Side-chain preferences of a minibinder against the heme utilization protein HuvX

The starting design was a 72-residue minibinder modelled with its second helix lying across the strands and adjoining loops of HuvX, a heme utilization protein from Gammaproteobacteria. Every effect on binding described here was computed, not measured, and reflects how a predicted structure of the interface was judged.

Target sequence: MSEIDTVLPGDAAQTLLKTIADWGDMMTIIQHGGSVFEFKGPFPKGEVGHGFYNLIPAGAGFQGHLDLSKVHEIRFQDTPRGGRESYAFVFCNQQDDVIFKVFLGRDREGQLFANQVEAFKKIKNAGIEFLGNTGADA

Starting design: SGIVKEMRDFFLELVKANPEMPPEKVYFEVLEYFAEFFGGAYAGLSEEDKRAYRDLMAEMRRYAREWRRRHQ

In silico complex, binder last:
């Protein structure tokens, strides 16, 4: 079975977004109406309120209100692009349209952060339930 | 110089491998490639590279017109 076929269910979205908010620099890409919006930097912290997951950035910048009920599944995009390693969480609706992507971050030299790559692969292999579970016995 | 050349190489390989891919998707894949790997740093490009970037956008627009003609 191809690892590319592994997906998370849409109801894992909140847990995933809370998790990656602690990962440091990333690249969020939103495509809408012929436009592409790019947000380089940490994925914002978020809080649930009034039917949305509300993005609360630490400083100026990336704010938003996410209707997570629209996320049907989350895909792992990890096939190299143009011969370069590439990793993204792809949030998709029930019509199989991409809502937005969160790419793993890169340093000033364009290199992926090893800890983010390791965590991405762990989530893909073990599922978000294991990352959200503190182990209880700690 | 190298950035726009990489973008063009990616575009050409993408359409060669995916001749049925709709042009809107091709366009976004190329822009996404630029964003992911080079931070989407158009403002930081030299004037010569900005000209090359505009030429690439025009080339992709011509490809889109030809694609649509073939699929009408």
């Amino acid at each position: 079975m191809s690892e590319i076929d592994t997906v998370l269910p849409g109801d894992a979205a909140q847990t995933l977004l809370k998790t990656i908010a602690d990962w440091g620099d990333m690249m969020t890409i939103i495509q809408h109406g012929g436009s592409v919006f790019e947000f380089k930097g940490p994925f914002p912290k978020g809080e649930v309120g009034h039917g949305f997951y509300n993005l609360i950035p630490a400083g100026a910048g990336f704010q938003g209100h996410l209707d997570l009920s629209k996320v049907h599944e989350i895909r792992f995009q990890d096939t190299p692009r143009g011969g370069r390693e590439s990793y993204a969480f792809v949030f998709c609706n029930q019509q199989d349209d991409v809502i937005f992507k969160v790419f793993l971050g890169r340093d000033r030299e364009g290199q992926l952060f090893a800890n983010q790559v390791e965590a991405f692969k762990k989530i893909k292999n073990a599922g978000i339930e294991f990352l959200g579970n503190t182990g209880a016995d700690a | 110089s190298g950035i726009v050349k990489e973008m063009r190489d990616f575009f050409l390989e993408l359409v060669k491998a995916n001749p049925e891919m709709p042009p809107e998707k091709v366009y976004f894949e190329v822009l996404e490639y630029f964003a992911e790997f080079f931070g989407g740093a158009y403002a930081g490009l030299s004037e010569e590279d900005k000209r090359a970037y505009r030429d690439l956008m025009a080339e992709m627009r011509r490809y889109a017109r030809e694609w649509r003609r073939r699929h009408q």

Binder Phe28, Leu31 and Ala35 rested on a patch around target Ile29, Gln31 and Val36. Beside it lay a basic surface, where binder Glu29 paired with target Arg81, Glu32 with Arg81 and Lys101, and Glu36 with Arg81 and Arg106. Binder Phe37 lay against target Arg81, Arg84 and Arg106, while Glu6 reached Arg84 from the first helix. Each variant was made from, and compared with, the current lead, initially this design.

Phe10Tyr, Glu29Ala and Phe37Trp together were predicted to impair binding. Alanine could not keep the salt bridge and hydrogen bond to target Arg81, and tryptophan also lost that arginine while retaining Arg84 and Arg106. Tyr10 remained peripheral. The looser hold on Arg81 may explain the decline.

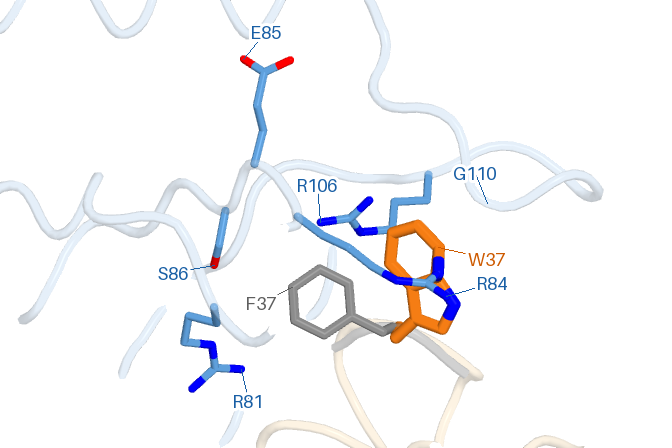
Phe37Trp near target Arg81, Arg84 and Arg106, with the old side chain gray, the new one orange and target residues blue. Here and below, any dashes link polar atoms that lie close in one sampled model; some don't hold up in repeat predictions, and the text doesn't count them.

With Glu6Lys, Glu29Met and Gly39Phe, predicted binding was far weaker, and the binder could not be placed reliably. Two acids that had paired with target Arg84 and Arg81 were gone, which plausibly mattered on so basic a surface.

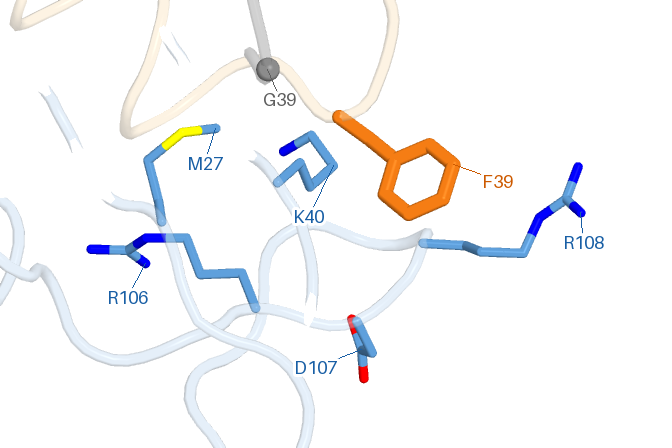
Gly39Phe near target Met27, Lys40 and Arg106.

The combination of Phe10Tyr, Tyr27Arg and Phe28Ile was predicted to be tolerated, without clear gain. Tyr10 settled against target Arg81 and Gly82, and Arg27 grazed Gly34. Ile28 kept target Gln31 and Gly34 but lost Val36, suggesting that the ring at 28 was dispensable. The starting design remained the current lead.

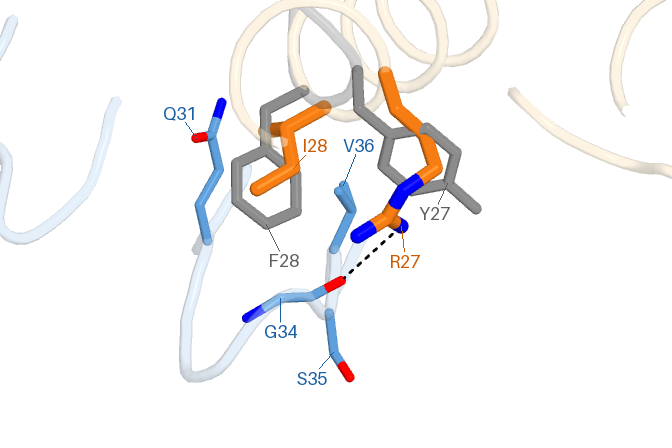
Phe28Ile and Tyr27Arg near target Gln31, Gly34 and Val36.

Glu32Met with Phe38Trp made the modelled interaction much weaker, leaving no dependable binding mode. Phe38 had only brushed target Arg84, whereas Glu32 had bridged Arg81 and Lys101, so loss of that charge was the likelier cause.

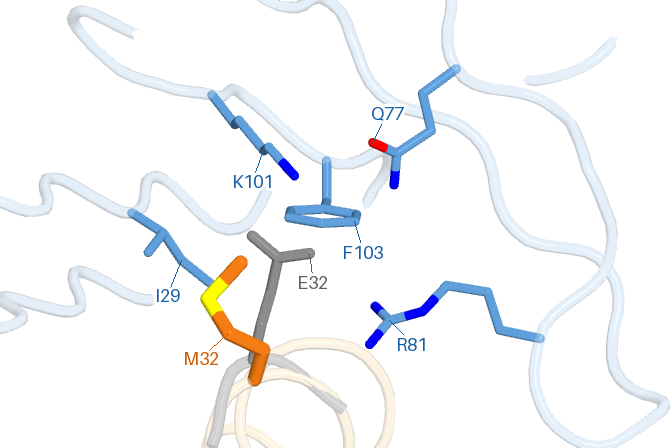
Glu32Met near target Arg81, Lys101 and Phe103.

On introducing Glu6Asp, Phe10Tyr and Phe37Gln, the modelled interface improved. Asp6 kept the salt bridge to target Arg84, and Tyr10 leaned on Arg81. Gln37 still touched Arg84 and added hydrogen bonds to target Arg106 and the Glu85 backbone, which a phenyl ring cannot make. Binder Glu32 also bonded to target Gln31, and Phe38 closed on Arg84. All three mutations were carried forward in the current lead.

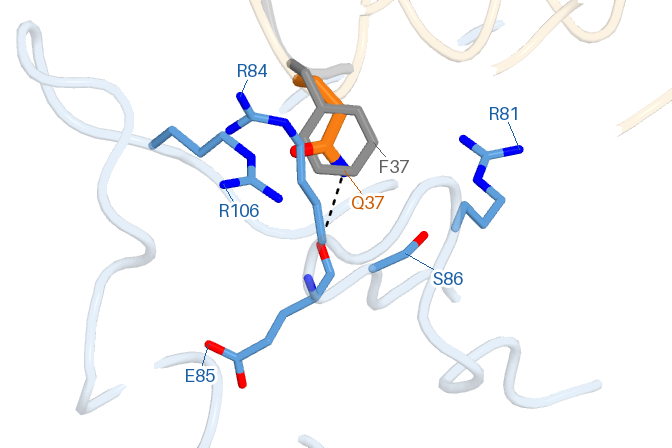
Phe37Gln near target Arg84, Glu85 and Arg106.

Phe28Tyr, Glu32Val and Glu36Lys were predicted to be severely damaging, and no trustworthy arrangement emerged. Both central acids were removed, and lysine introduced positive charge where glutamate had paired with target Arg81 and Arg106, probably turning attraction into repulsion.

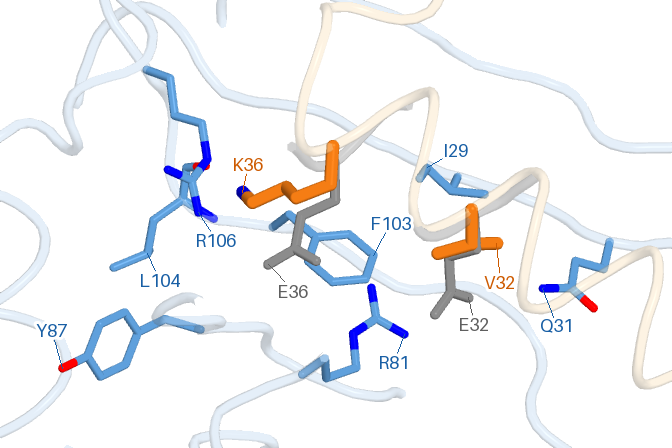
Glu36Lys and Glu32Val, laid onto the earlier design's pose, near target Ile29, Arg81, Phe103 and Arg106.

Predicted binding was weaker after Ala35Val and Phe38Tyr. Valine reached target Met27 and Ile29 as well as Glu38, but Tyr38 drew away from Arg84. Binder Glu32 lost target Ile29, and Glu36 lost its bridge to Arg81, as though extra bulk at 35 had displaced the neighbouring acids.

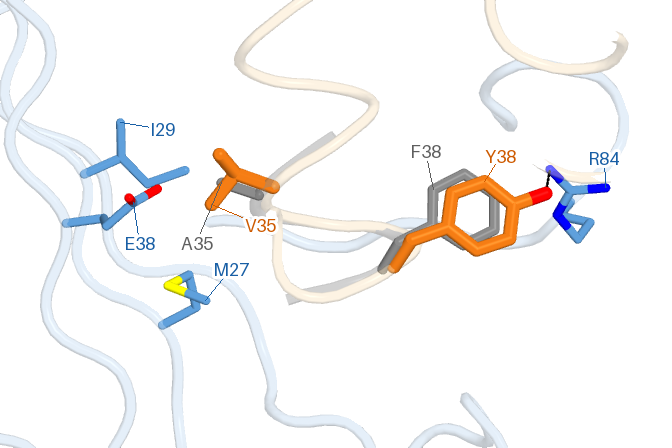
Ala35Val and Phe38Tyr near target Met27, Ile29, Glu38 and Arg84.

Glu32Ala and Ala35Met caused the modelled interface to deteriorate sharply. Ala32 retained only target Ile29, giving up the bridges to Arg81 and Lys101, while Met35 spread over Ile29, Val36 and Glu38. The binder shifted, and its Glu36 parted from Arg81. Added hydrophobic contact apparently could not replace the charge pairs.

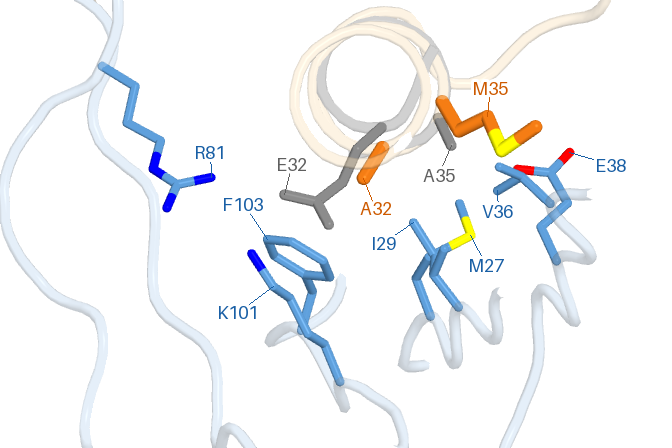
Glu32Ala and Ala35Met near target Ile29, Val36, Arg81 and Lys101.

Phe28Asn with Glu36Asp was predicted to be advantageous. Asn28 stayed against target Gln31 and Val36. The shorter Asp36 kept Ser86, Phe103 and Arg106 as target partners, though not Arg81 in this model. Binder Lys25 and Glu29 gained hydrogen bonds to target Gln31, perhaps admitted by the smaller residue at 28. This variant became the current lead.

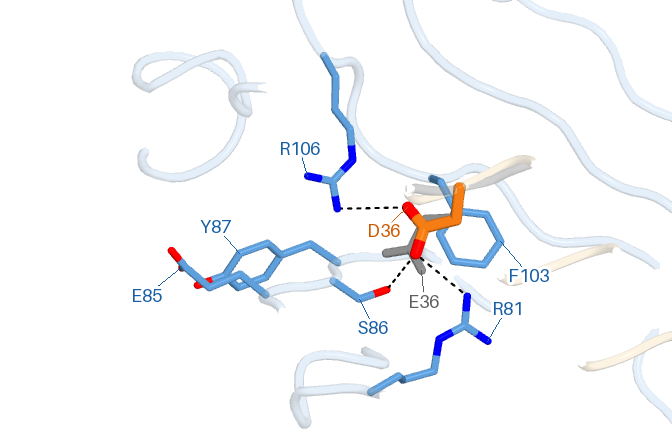
Glu36Asp near target Arg81, Ser86, Phe103 and Arg106.

The modelled interaction got weaker with Asp6Lys, Tyr33Asp and Gly39Asp. Asp33 and Asp39 formed salt bridges with target Arg84 and Lys40, respectively. However, Lys6 lost the existing Arg84 bridge, the ring at 33 no longer covered Arg81, and binder Gln37 released the target Glu85 backbone. New charge pairs seemingly did not repay those losses.

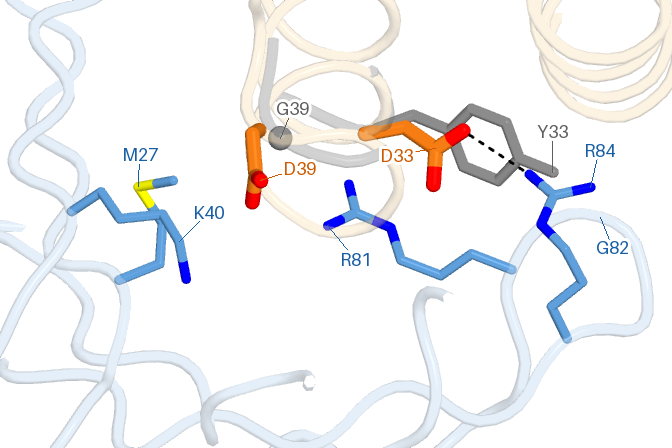
Tyr33Asp and Gly39Asp near target Lys40, Arg81 and Arg84.

Glu13Val, Leu31Phe and Glu32Tyr were predicted to impair binding greatly, with the binder's position left uncertain. Valine could not reproduce the hydrogen bond from Glu13 to the target Gly82 backbone, and a bulky neutral ring replaced the acid serving Arg81 and Lys101. Either change may have contributed.

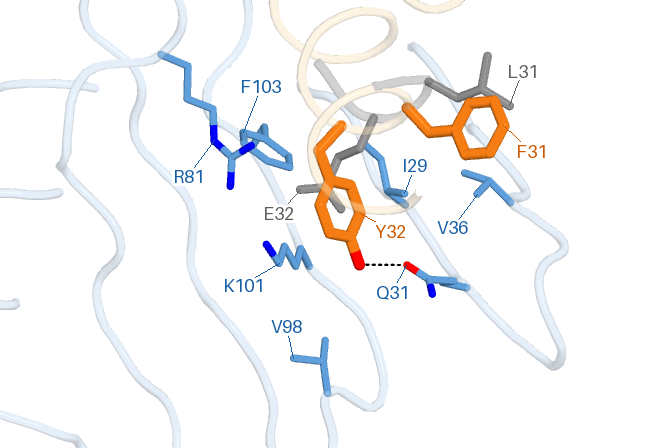
Glu32Tyr and Leu31Phe near target Val36, Arg81, Lys101 and Phe103.

Asp6Tyr, Tyr33Asp and Phe38Gln gave weaker predicted binding. Tyr6 touched target Arg84 without a salt bridge, Gln38 scarcely reached it, and Asp33 met Arg81 without pairing. Binder Gln37 again lost the target Glu85 backbone. Poorer engagement of this loop was a plausible cause.

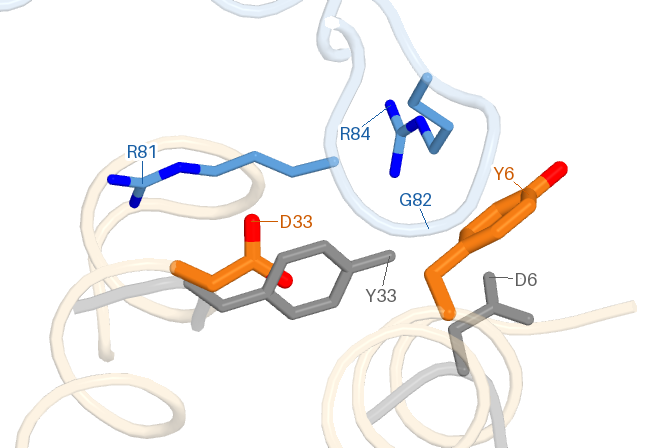
Tyr33Asp and Asp6Tyr near target Arg81, Gly82 and Arg84.

Under Lys25Asn, Asn28Gln and Gly40Ala, the modelled interface deteriorated markedly. Gln28 added contact with target Gly34, but Asn25 and Ala40 made no lasting contacts. The hydrogen bonds from binder positions 25 and 29 to target Gln31 disappeared, as did that from Glu13 to Gly82, suggesting that this polar network mattered more than added packing.

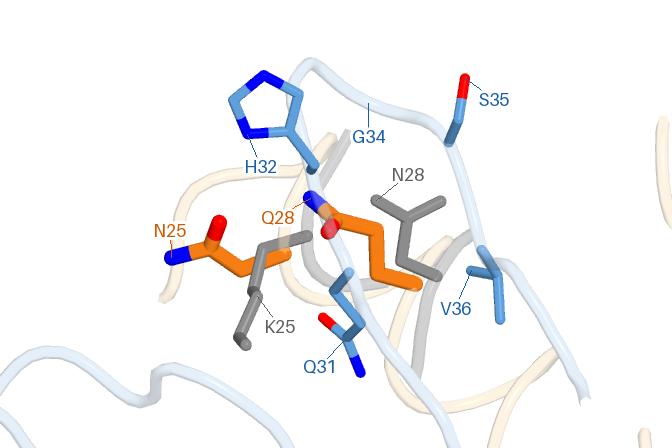
Asn28Gln and Lys25Asn near target Gln31, Gly34 and Val36.

Glu29Ser and Gln37Phe were predicted to be highly damaging. The restored ring lay broadly along the target from Arg81 to Arg106 but forfeited glutamine's hydrogen bonds. Ser29 lost target Gln31, as did binder Lys25. Here too, wider packing seemed a poor exchange for polar bonds.

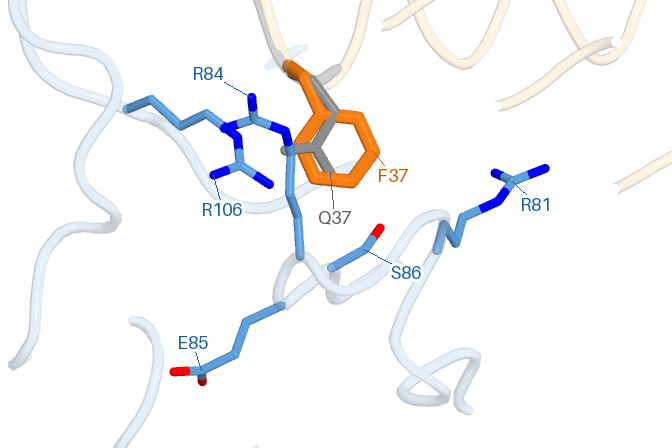
Gln37Phe near target Arg81, Arg84, Glu85, Ser86 and Arg106.

Lys25Asn, Phe38Pro and Gly40Glu left predicted binding much weaker and the complex poorly defined. The lysine that had bonded to target Gln31 and the ring that had covered Arg84 were both removed, and proline may have distorted the end of the helix.

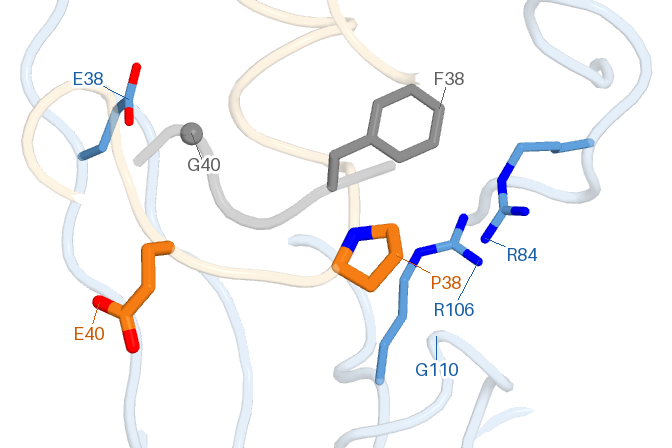
Phe38Pro and Gly40Glu near target Glu38, Arg84 and Arg106.

Together, Pro22Lys, Tyr27Arg and Leu31Ile were predicted to improve binding. Arg27 donated a hydrogen bond to the target Gly34 backbone, where tyrosine had made no stable contact. Ile31 stayed on target Val36, and position 22 remained clear of the target. The new bond may have helped, although Tyr27Arg had appeared earlier in a neutral variant. All three mutations entered the current lead.

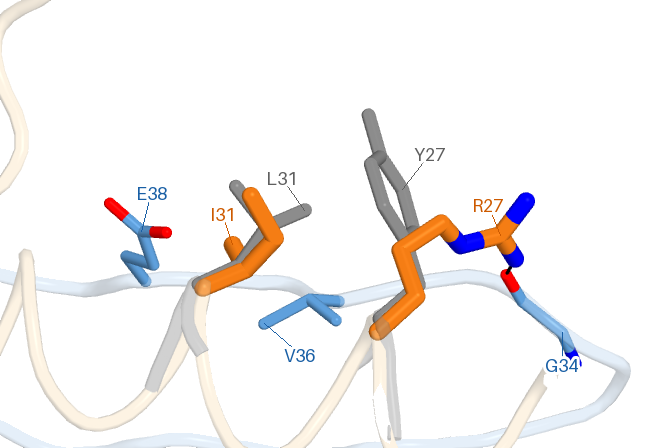
Leu31Ile and Tyr27Arg near target Gly34, Val36 and Glu38.

The modelled interaction became far weaker with Asn28Lys, Glu32Thr and Tyr33Phe. Thr32 preserved contacts with target Ile29, Gln31 and Phe103 but neither salt bridge, pointing again to the charge. Lys28 bonded to the backbone of target Gly33 instead of Gly34, which binder Arg27 also released. Phe33 stayed on target Arg81.

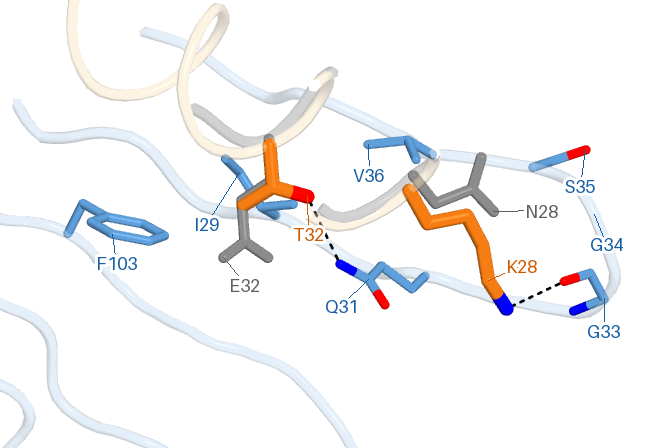
Glu32Thr and Asn28Lys near target Ile29, Gln31, Gly33, Gly34 and Phe103.

Asp9Glu and Phe38Tyr left predicted binding essentially unchanged, and neither was retained. Position 9 stayed out of the interface, while Tyr38 only skimmed target Arg84. This tolerance implicated Ala35Val in the earlier decline of the pair containing Phe38Tyr, although the background differed.

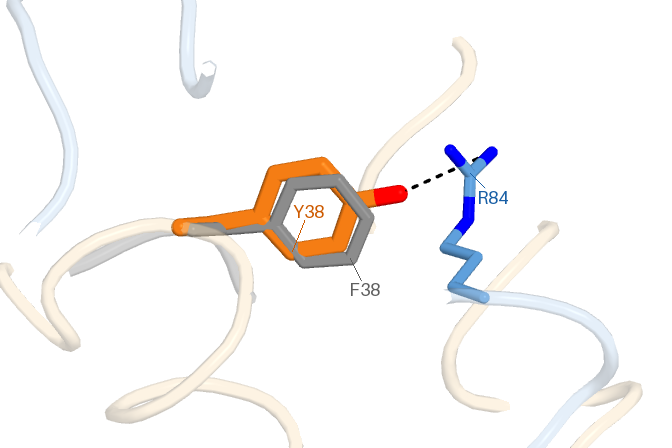
Phe38Tyr beside target Arg84.

Tyr33Trp, Asp36Met and Phe38Arg were predicted to damage binding heavily. Trp33 gained a hydrogen bond to the target Arg81 backbone, and Arg38 moved from Arg84 to the stretch from Arg108 to Gly110. Met36 still touched target Ser86 and Phe103 but lacked the bridges that Asp36 made to Arg81 and Arg106 in the current lead, probably the main cost.

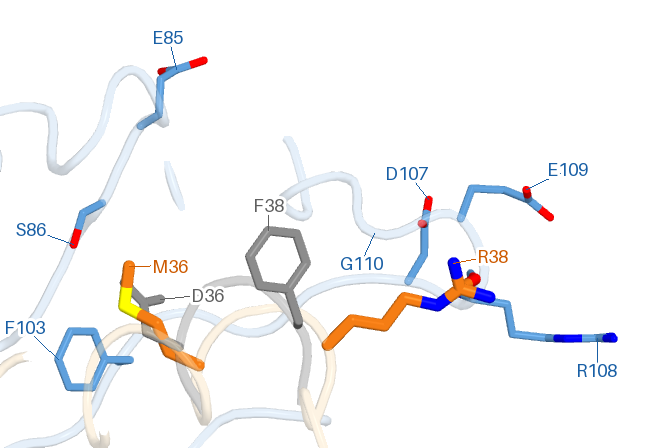
Asp36Met and Phe38Arg near target Ser86, Phe103 and Arg108 to Gly110.

The best design overall therefore carried Glu6Asp, Phe10Tyr, Pro22Lys, Tyr27Arg, Phe28Asn, Leu31Ile, Glu36Asp and Phe37Gln. Its interface was modelled with confidence, and its predicted binding was far stronger than that of the starting design.

Final design: SGIVKDMRDYFLELVKANPEMKPEKVRNEVIEYFADQFGGAYAGLSEEDKRAYRDLMAEMRRYAREWRRRHQ

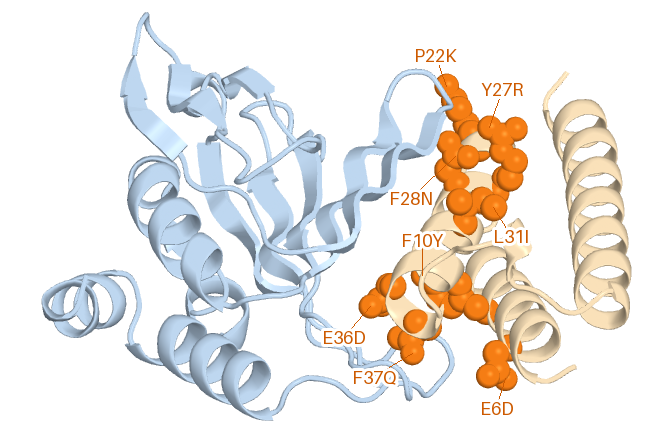
The final complex, with the target pale blue, the binder pale orange and side chains that differ from the start as orange spheres.

Because mutations came in groups, the preferences of individual positions remained inferences. Above all, the predictions favored acids facing the target's basic surface: glutamate at binder position 32 for Arg81 and Lys101, aspartate or glutamate at 36 for Arg81 and Arg106, and an acid at 6 for Arg84. Every variant that removed the acid at 32 or 36 had much weaker predicted binding.

Around these acids, the predictions favored hydrogen-bonding side chains on the binder: Gln37 for target Glu85 and Arg106, Lys25 and Glu29 for target Gln31, and Arg27 and a compact Asn28 for the target Gly34 backbone. Nonpolar contact was best kept modest, with an aliphatic residue at 31 on target Val36, tyrosines at 10 and 33 on Arg81, and phenylalanine or tyrosine at 38 near Arg84. The predictions disfavored lysine at 6 or 36, anything larger than alanine at 35, and an aromatic ring at 37, even where such changes added contacts.